# Varying an antibody against HypA

The site on HypA, an archaeal hydrogenase maturation factor, posed a mixed chemical problem. Charged side chains lay among prolines, greasy groups and exposed backbone, so an antibody Fv had to cover nonpolar surface without leaving buried polar groups unpaired.

Target: MHEFSFALNIFRVAEATAKKHNAKKITEVLLEIGELTLIVPHLLQRSFEMATKGSIAEGAKLTILITPGKVKCRECNKTSPVTITKEAQLTGLQLFDCFHCGSNNTEIIEGKKANVKNIKIQE

Starting antibody: VH: QVQLVQSGAEVKKPGASVKVSCKASGYTFTREDMHWVRQAPGQGLEWMGYIVPAWDTAKYNEKFRGKATMTSDTSASTAYMELSSLRSDDTAVYYCARRSRQFLSMDYWGQGTTVTVSS VL: DIVMTQSPSTLSASVGDRVTITCKASQDILILLAWYQQKPGKAPKLLISDADKLQSGVPSRFSGSGSGTEFTLTISSLQPDDFATYFCQQDFRRPFTFGQGTKLEIK

The predicted pose of the binder on its target:
Amino acid sequence: MHEFSFALNIFRVAEATAKKHNAKKITEVLLEIGELTLIVPHLLQRSFEMATKGSIAEGAKLTILITPGKVKCRECNKTSPVTITKEAQLTGLQLFDCFHCGSNNTEIIEGKKANVKNIKIQE
Amino acid sequence: QVQLVQSGAEVKKPGASVKVSCKASGYTFTREDMHWVRQAPGQGLEWMGYIVPAWDTAKYNEKFRGKATMTSDTSASTAYMELSSLRSDDTAVYYCARRSRQFLSMDYWGQGTTVTVSS
Amino acid sequence: DIVMTQSPSTLSASVGDRVTITCKASQDILILLAWYQQKPGKAPKLLISDADKLQSGVPSRFSGSGSGTEFTLTISSLQPDDFATYFCQQDFRRPFTFGQGTKLEIK
Repeated sequence: MHEFSFALNIFRVAEATAKKHNAKKITEVLLEIGELTLIVPHLLQRSFEMATKGSIAEGAKLTILITPGKVKCRECNKTSPVTITKEAQLTGLQLFDCFHCGSNNTEIIEGKKANVKNIKIQE
Repeated sequence: QVQLVQSGAEVKKPGASVKVSCKASGYTFTREDMHWVRQAPGQGLEWMGYIVPAWDTAKYNEKFRGKATMTSDTSASTAYMELSSLRSDDTAVYYCARRSRQFLSMDYWGQGTTVTVSS
Repeated sequence: DIVMTQSPSTLSASVGDRVTITCKASQDILILLAWYQQKPGKAPKLLISDADKLQSGVPSRFSGSGSGTEFTLTISSLQPDDFATYFCQQDFRRPFTFGQGTKLEIK
């Protein structure tokens, strides 16, 4: 599953950061996710809950911030944002149309990454 | 608290232009899109288009291309909509509305700006 | 463009009544419909997204149903605060479009 593999990677990053600070518990994780990953936030929440069971991050609040995407159109050579519709998010179709000319022949230049921006720890 | 505060009412003559502002607070302005919706007197709601503040790039409902220009100023957390070549049928309340990227919904609205075009 | 048609245009009802407002789409929009409440001189307020998902802080007497082309908003026991105009909106494809509205008046 796309969201579960993602949740495992997030947990591993958060855990590594917490261990550097000798934390006994992770209470919050602030995550930035590019909109063009098409990750469904509520599925990621559930996946993160499952991935962290029995760990120092069990019960941690996961806050998800979606960052805007940008494409470069191969037809008109302009960069553009994309519109993410609920249809695209539900179906996983990755056809991102250029705002300027309407072509779907585009290359993602921003919005495919995820970063653990911050964690909160105890002790 | 997310809050959208729009500029005050305007009275204009035909042929003039008007620029409506929408100042956002309570969230990171560049992370969400700002939509514009109009409501003519006694009428329903009509979607005009939106601005993507992260890239200062707008997409318009075809009906409003050439009439409306949508921009943003990220340093002021403010979206703008300019209406040109005003006509009496441009008389309406103009709303800004945030569309959440997480929920893909217009969840917070400004109070509206009344634009009256009369001779 | 997807045309959204609401019925009735005006509805008269009393406090405590059960009321139903219908919204029809000109083509299949799956469940991708929102309901808004608007009081005079105020901005619209989002009540329901995805046909039946109640927004936080919206009273449980509001409910939505439907899929495809036909949707309903139901108020199970009308309260004085519920007299307003109600709009449906499809968020399936651009341009996003609204129904013409249903004015709910006190009888």

All structures and outcomes here were computed predictions, untested by experiment. Numbering is sequential along each chain. Residues labelled heavy or light belong to the antibody, and all others to HypA. Each mutant was made from, and compared with, the best design so far, the incumbent, which only an improvement replaced.

## Heavy leucine 104 to isoleucine

Heavy Leu104, in CDR-H3, rested against target Lys86 and Gln89. Predicted engagement of HypA waned sharply in the isoleucine mutant. No reliable pose emerged, though branching nearer the backbone may have fitted poorly.

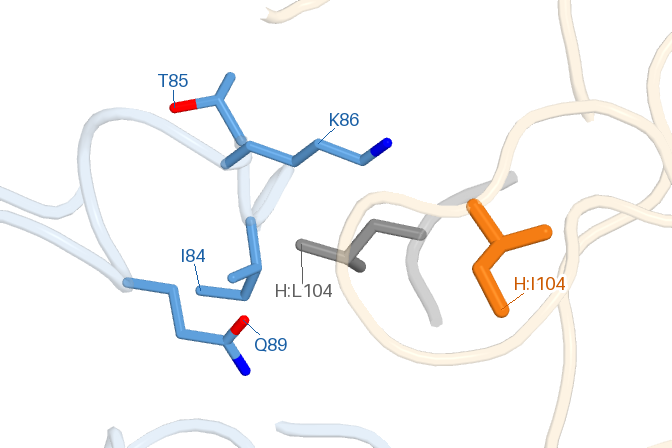
Heavy leucine 104 (gray) to isoleucine (orange), overlaid on the earlier pose, with target Ile84, Thr85, Lys86 and Gln89 (blue). Each close-up shows one of several predicted models, with close polar atoms joined by dashes; some don't hold up in repeat predictions, and the text doesn't count them.

## Heavy arginine 31 to aspartate

Heavy Arg31 formed a salt bridge with target Glu32, touched Leu65 and sat near the like-charged Lys117. With aspartate, computed binding came out about equal to the incumbent's. The new side chain only grazed Ile66, suggesting that the bridge was dispensable.

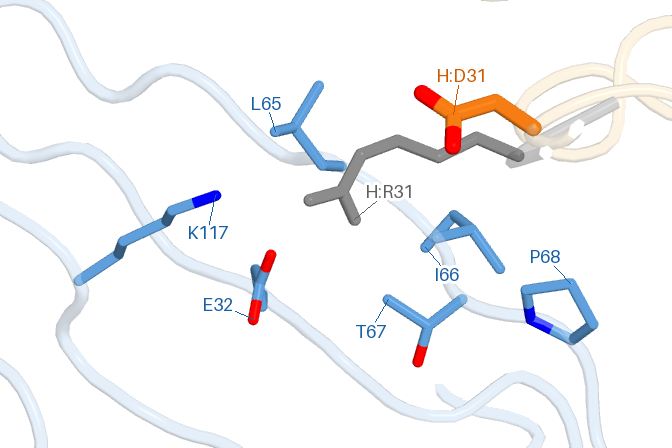
Heavy arginine 31 to aspartate, with target Glu32, Leu65, Ile66 and Lys117.

## Heavy phenylalanine 103 to isoleucine, light lysine 53 to tyrosine

Heavy Phe103 brushed target Lys86, while light Lys53 had no lasting partner. In this mutant, predicted recognition improved, and it became the incumbent. The backbone of heavy Ile103 hydrogen-bonded to Lys86, light Tyr53 lay against His42, and heavy Gln102 gained a hydrogen bond to the Ile64 backbone. Either mutation could have been responsible.

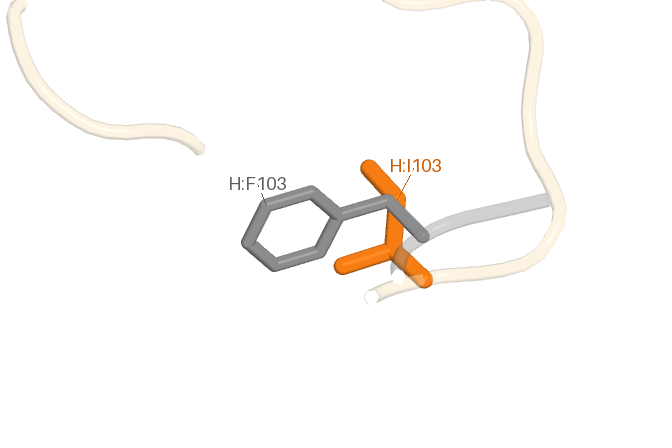
Heavy phenylalanine 103 to isoleucine, with no target residue near enough to draw.

## Heavy glutamine 102 to alanine

Heavy Gln102 held that bond to the target's Ile64 backbone. Alanine was predicted to make the antibody neither tighter nor looser. It merely skimmed Pro41 and Ile66, so the bond apparently contributed little.

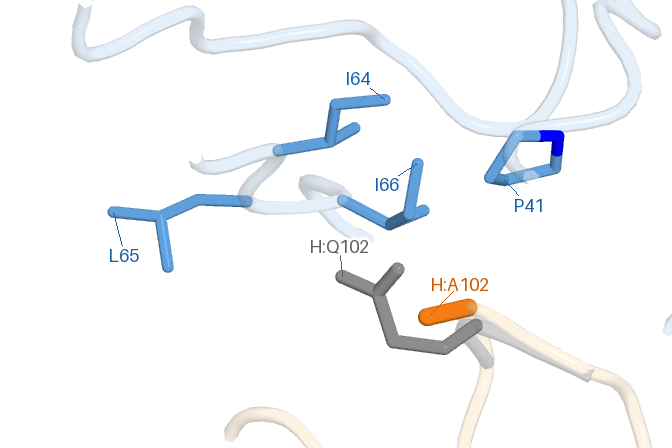
Heavy glutamine 102 to alanine, with target Pro41, Ile64 and Ile66.

## Heavy lysine 59 to glutamine, light leucine 32 to isoleucine

Heavy Lys59 touched target Phe99, and light Leu32 met Lys86 and Leu90. Modelled engagement persisted essentially unchanged. Both replacements kept those contacts, which suggested that packing against Phe99 needed no positive charge.

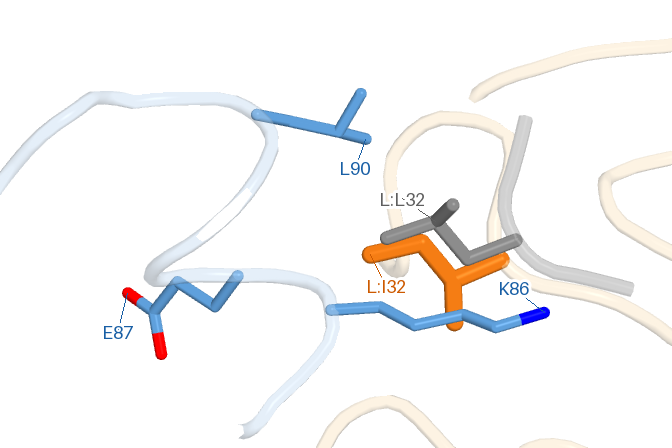
Light leucine 32 to isoleucine, with target Lys86, Glu87 and Leu90.

## Heavy isoleucine 103 to phenylalanine, light aspartate 50 to threonine

Both original residues held target Lys86, heavy Ile103 through its backbone and light Asp50 through a salt bridge. With these mutations, predicted binding came out far weaker than the incumbent's, and the pose was uncertain. Since the starting design had tolerated heavy Phe103, losing the lysine's counter-charge was the likelier cause, although no mutant isolated it.

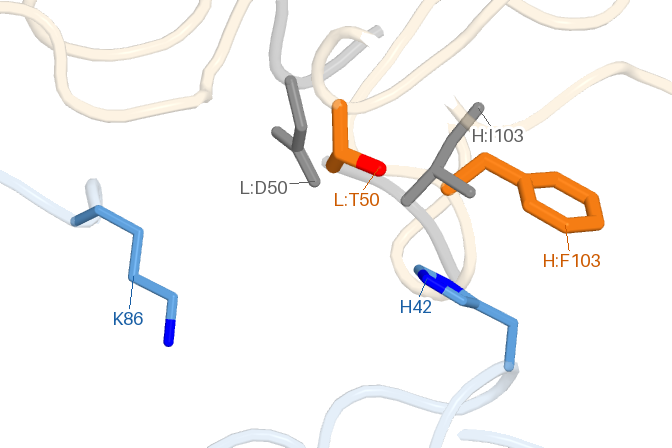
Light aspartate 50 to threonine and heavy isoleucine 103 to phenylalanine, with target His42 and Lys86.

## Heavy arginine 31 to leucine, light leucine 32 to glutamine

Heavy Arg31 paired with target Glu32, while light Leu32 leaned on Lys86 and Leu90. Computed recognition in this mutant roughly equalled the incumbent's. Heavy Leu31 touched Pro68, and light Gln32 kept its packing while adding a hydrogen bond to Lys86. Gains and losses may have been small or offsetting.

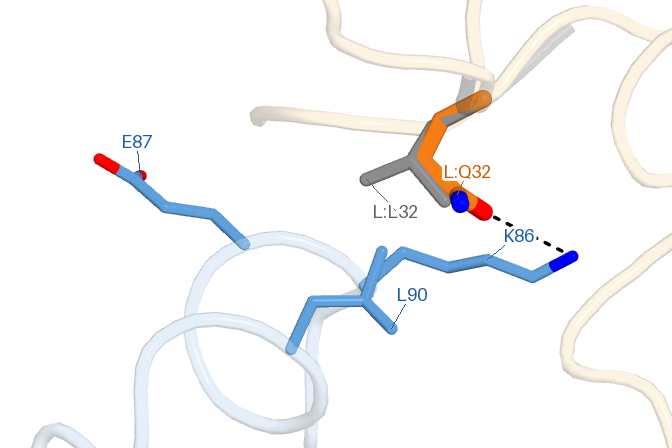
Light leucine 32 to glutamine, with target Lys86, Glu87 and Leu90.

## Heavy threonine 57 to leucine, light leucine 33 to valine

Heavy Thr57 touched target Phe99, and light Leu33 made no consistent contact. The mutations were predicted to give a far tighter binder, and both were carried forward. Heavy Leu57 spanned Pro81, Phe99 and His100, while light Val33 stayed off the target. A fully nonpolar side chain plausibly suited that cluster of rings. However, light Leu30 also gained contact with Leu90, so the valine may have helped by adjusting CDR-L1.

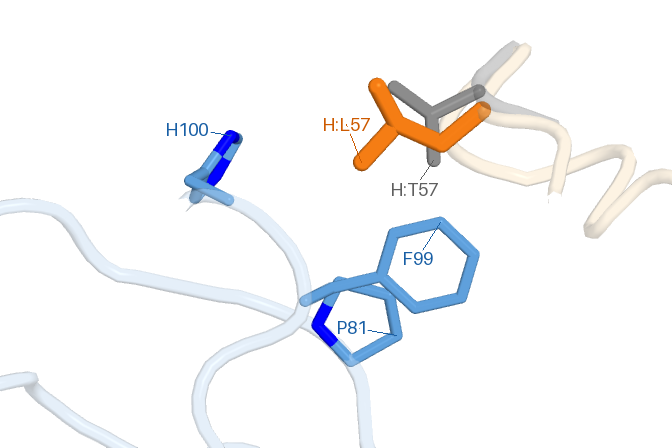
Heavy threonine 57 to leucine, with target Pro81, Phe99 and His100.

## Heavy arginine 31 to aspartate, heavy glutamine 102 to isoleucine

Heavy Arg31 now lay on target Pro68, and heavy Gln102 still bonded to the Ile64 backbone. Predicted engagement by this mutant waned. Heavy Asp31 found no stable partner, heavy Ile102 pressed against Ile64 and Ile66, and light Leu30 left Leu90. Each position had tolerated a mutation earlier, so the contacts offered no clear culprit.

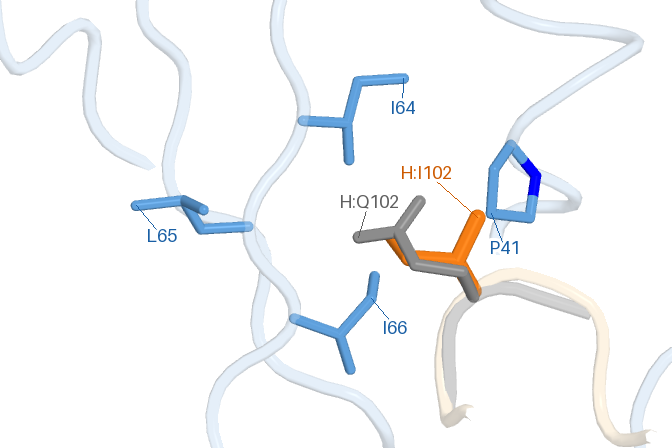
Heavy glutamine 102 to isoleucine, with target Pro41, Ile64 and Ile66.

## Heavy arginine 101 to phenylalanine, light tyrosine 53 to threonine

Heavy Arg101 bridged to target Glu35 and stretched along Ile66 and Pro68, while light Tyr53 covered His42. With both replaced, modelled binding came out far weaker, leaving no trustworthy pose. Phenylalanine cannot pair with a carboxylate, which made the lost salt bridge a reasonable suspect, but the threonine may have contributed.

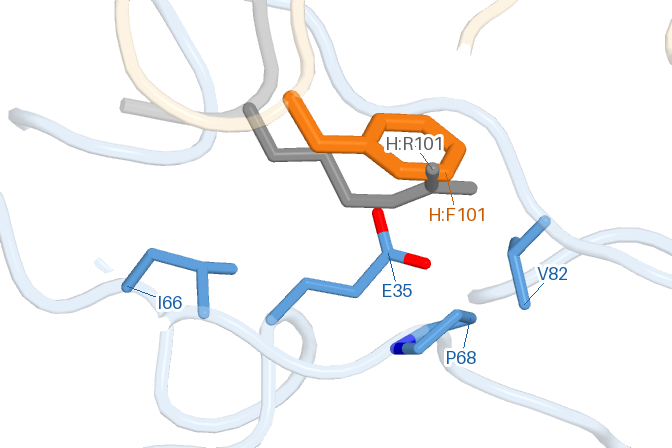
Heavy arginine 101 to phenylalanine, with target Glu35, Ile66, Pro68 and Val82.

## Light aspartate 91 to tryptophan

Light Asp91 sat against target Lys86. In the tryptophan mutant, predicted recognition was poorer than in the incumbent. The large ring scarcely met Lys86, and hydrogen bonds vanished from heavy Tyr50 to Thr83 and from heavy Arg99 to the Ile84 backbone. Its bulk probably disturbed the neighboring fit.

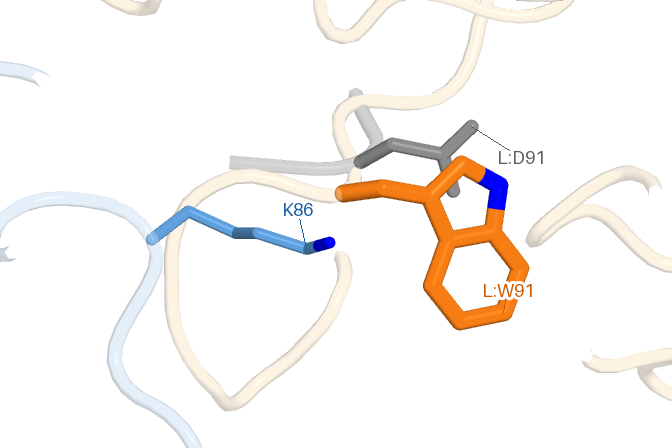
Light aspartate 91 to tryptophan, with target Lys86.

## Heavy tryptophan 55 to methionine

Heavy Trp55 lay across target Lys70, Thr79, Ser80 and Pro81. Methionine was predicted to make the antibody a looser binder. It kept all those neighbors except Lys70, but a flexible chain may have covered them less well than a flat, rigid ring.

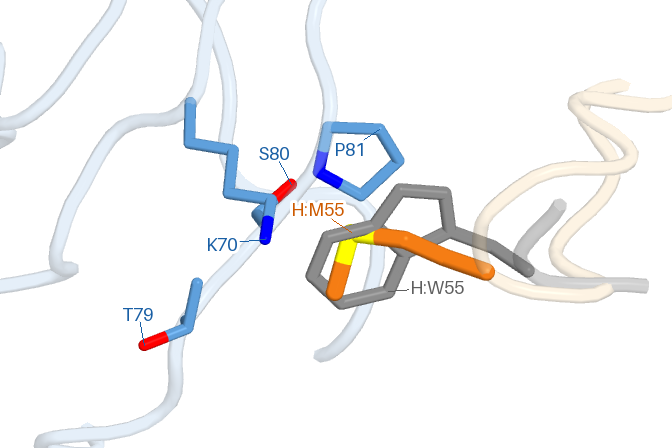
Heavy tryptophan 55 to methionine, with target Lys70, Thr79, Ser80 and Pro81.

## Light isoleucine 31 to tyrosine, light phenylalanine 92 to tyrosine

Light Ile31 just reached target Leu90, and light Phe92 rested on Glu87. Computed engagement stayed much the same. Light Tyr31 settled against Leu90, and light Tyr92 kept its packing and showed a bond between its backbone and that of Glu87. These additions evidently counted for little.

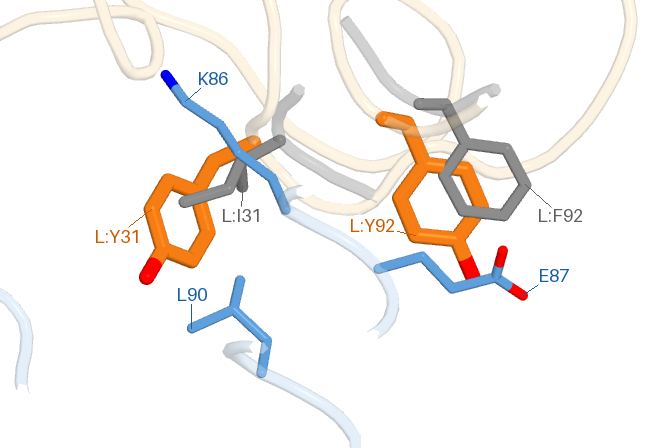
Light isoleucine 31 and phenylalanine 92, each to tyrosine, with target Lys86, Glu87 and Leu90.

## Light leucine 32 to alanine

Light Leu32 contacted target Lys86 and Leu90. With alanine, predicted binding came out stronger, and this mutant became the incumbent. Light Ala32 still touched Lys86, light Ile31 packed against Leu90, and light Asp91 gained a backbone-to-backbone hydrogen bond with Lys86. The small side chain perhaps let the loops settle closer than leucine, isoleucine or glutamine had allowed.

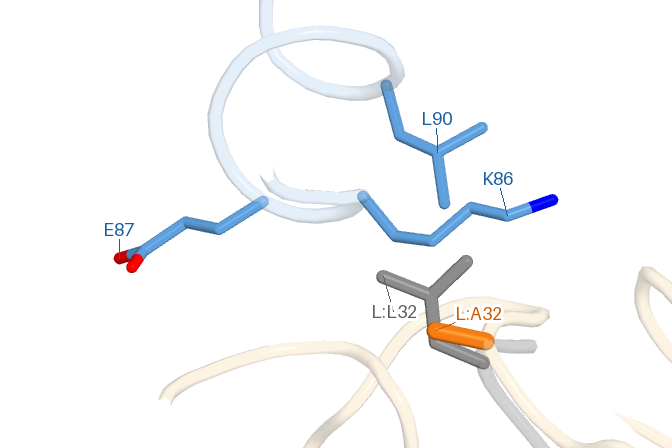
Light leucine 32 to alanine, with target Lys86, Glu87 and Leu90.

## Heavy tryptophan 55 to tyrosine, light phenylalanine 92 to tyrosine

Heavy Trp55 covered target Lys70 and Thr79 through Pro81, while light Phe92 held Glu87 by packing and a backbone bond. Modelled recognition in this mutant about matched the incumbent's. Heavy Tyr55 touched only Ser80 and Pro81, light Tyr92 preserved its contacts, and light Arg94 gained a hydrogen bond to Thr83. Set beside the methionine result, this suggested that an aromatic ring mattered more than reaching Lys70.

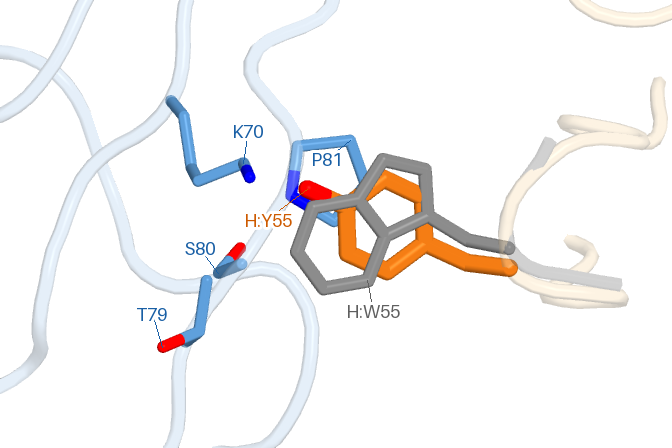
Heavy tryptophan 55 to tyrosine, with target Lys70, Thr79, Ser80 and Pro81.

## Light tyrosine 53 to leucine

Light Tyr53 lay against target His42. Leucine left the antibody neither tighter nor looser in the prediction. It maintained that contact, although hydrogen bonds from light Asp50 to His42 and light Asp91 to Lys86 disappeared. Nonpolar packing seemed sufficient here.

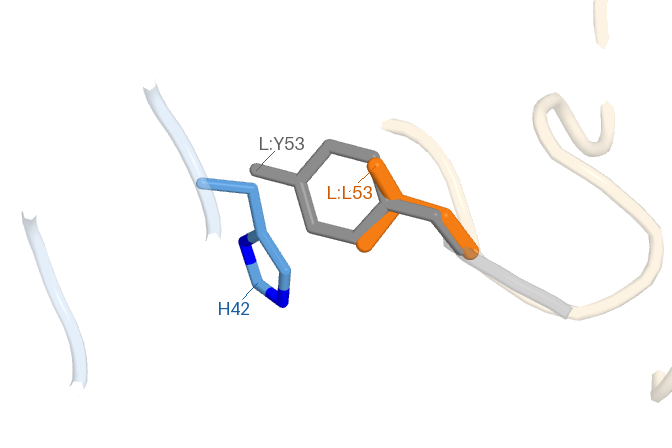
Light tyrosine 53 to leucine, with target His42.

## Heavy leucine 57 to valine, light aspartate 91 to glutamine

Heavy Leu57 touched target Pro81, Phe99 and His100, and light Asp91 met Lys86 through packing and a backbone bond. Predicted engagement persisted about unchanged. Heavy Val57 retained only Phe99, and light Gln91 kept the backbone bond. Light Phe96 gained contact with Thr85, while heavy Ile103 lost its bond to Lys86. Unless the mutations offset each other, nonpolar character may have mattered more than reach at heavy 57.

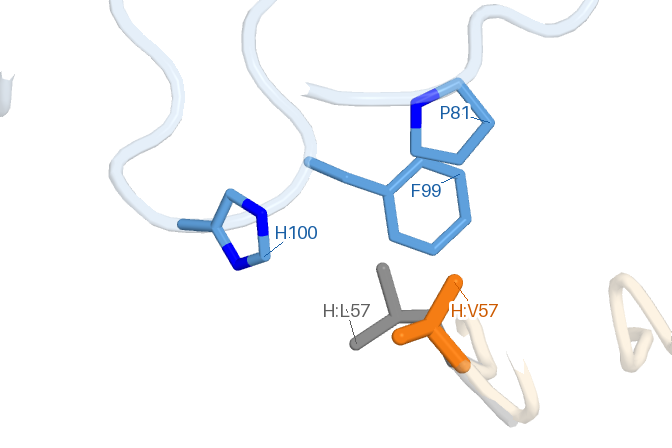
Heavy leucine 57 to valine, with target Pro81, Phe99 and His100.

## What HypA wanted from a binder

The best design carried heavy Leu57 and Ile103 with light Ala32, Val33 and Tyr53. It was predicted to bind far better than the start, with a confidently modelled interface.

Final antibody: VH: QVQLVQSGAEVKKPGASVKVSCKASGYTFTREDMHWVRQAPGQGLEWMGYIVPAWDLAKYNEKFRGKATMTSDTSASTAYMELSSLRSDDTAVYYCARRSRQILSMDYWGQGTTVTVSS VL: DIVMTQSPSTLSASVGDRVTITCKASQDILIAVAWYQQKPGKAPKLLISDADYLQSGVPSRFSGSGSGTEFTLTISSLQPDDFATYFCQQDFRRPFTFGQGTKLEIK

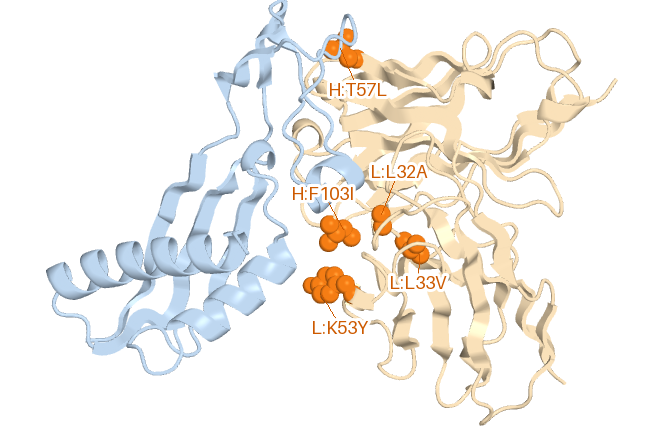
The final complex, with HypA pale blue, the antibody pale orange and side chains differing from the start as orange spheres.

The predictions favored a close fit around target Lys86, with an acid at light 50, a small residue at light 32 and leucine at heavy 104. Around Pro81 and Phe99, they favored an aromatic ring at heavy 55 and a nonpolar side chain at heavy 57. Opposite Glu35, they favored keeping heavy Arg101. The cases for light 50, heavy 57 and heavy 101 rested on paired mutations and were therefore less certain.

Heavy 31 and 59 and light 53 and 92 appeared more forgiving. The predictions argued against isoleucine at heavy 104, methionine at heavy 55, great bulk at light 91 and, probably, removing the charges that paired with target Lys86 and Glu35.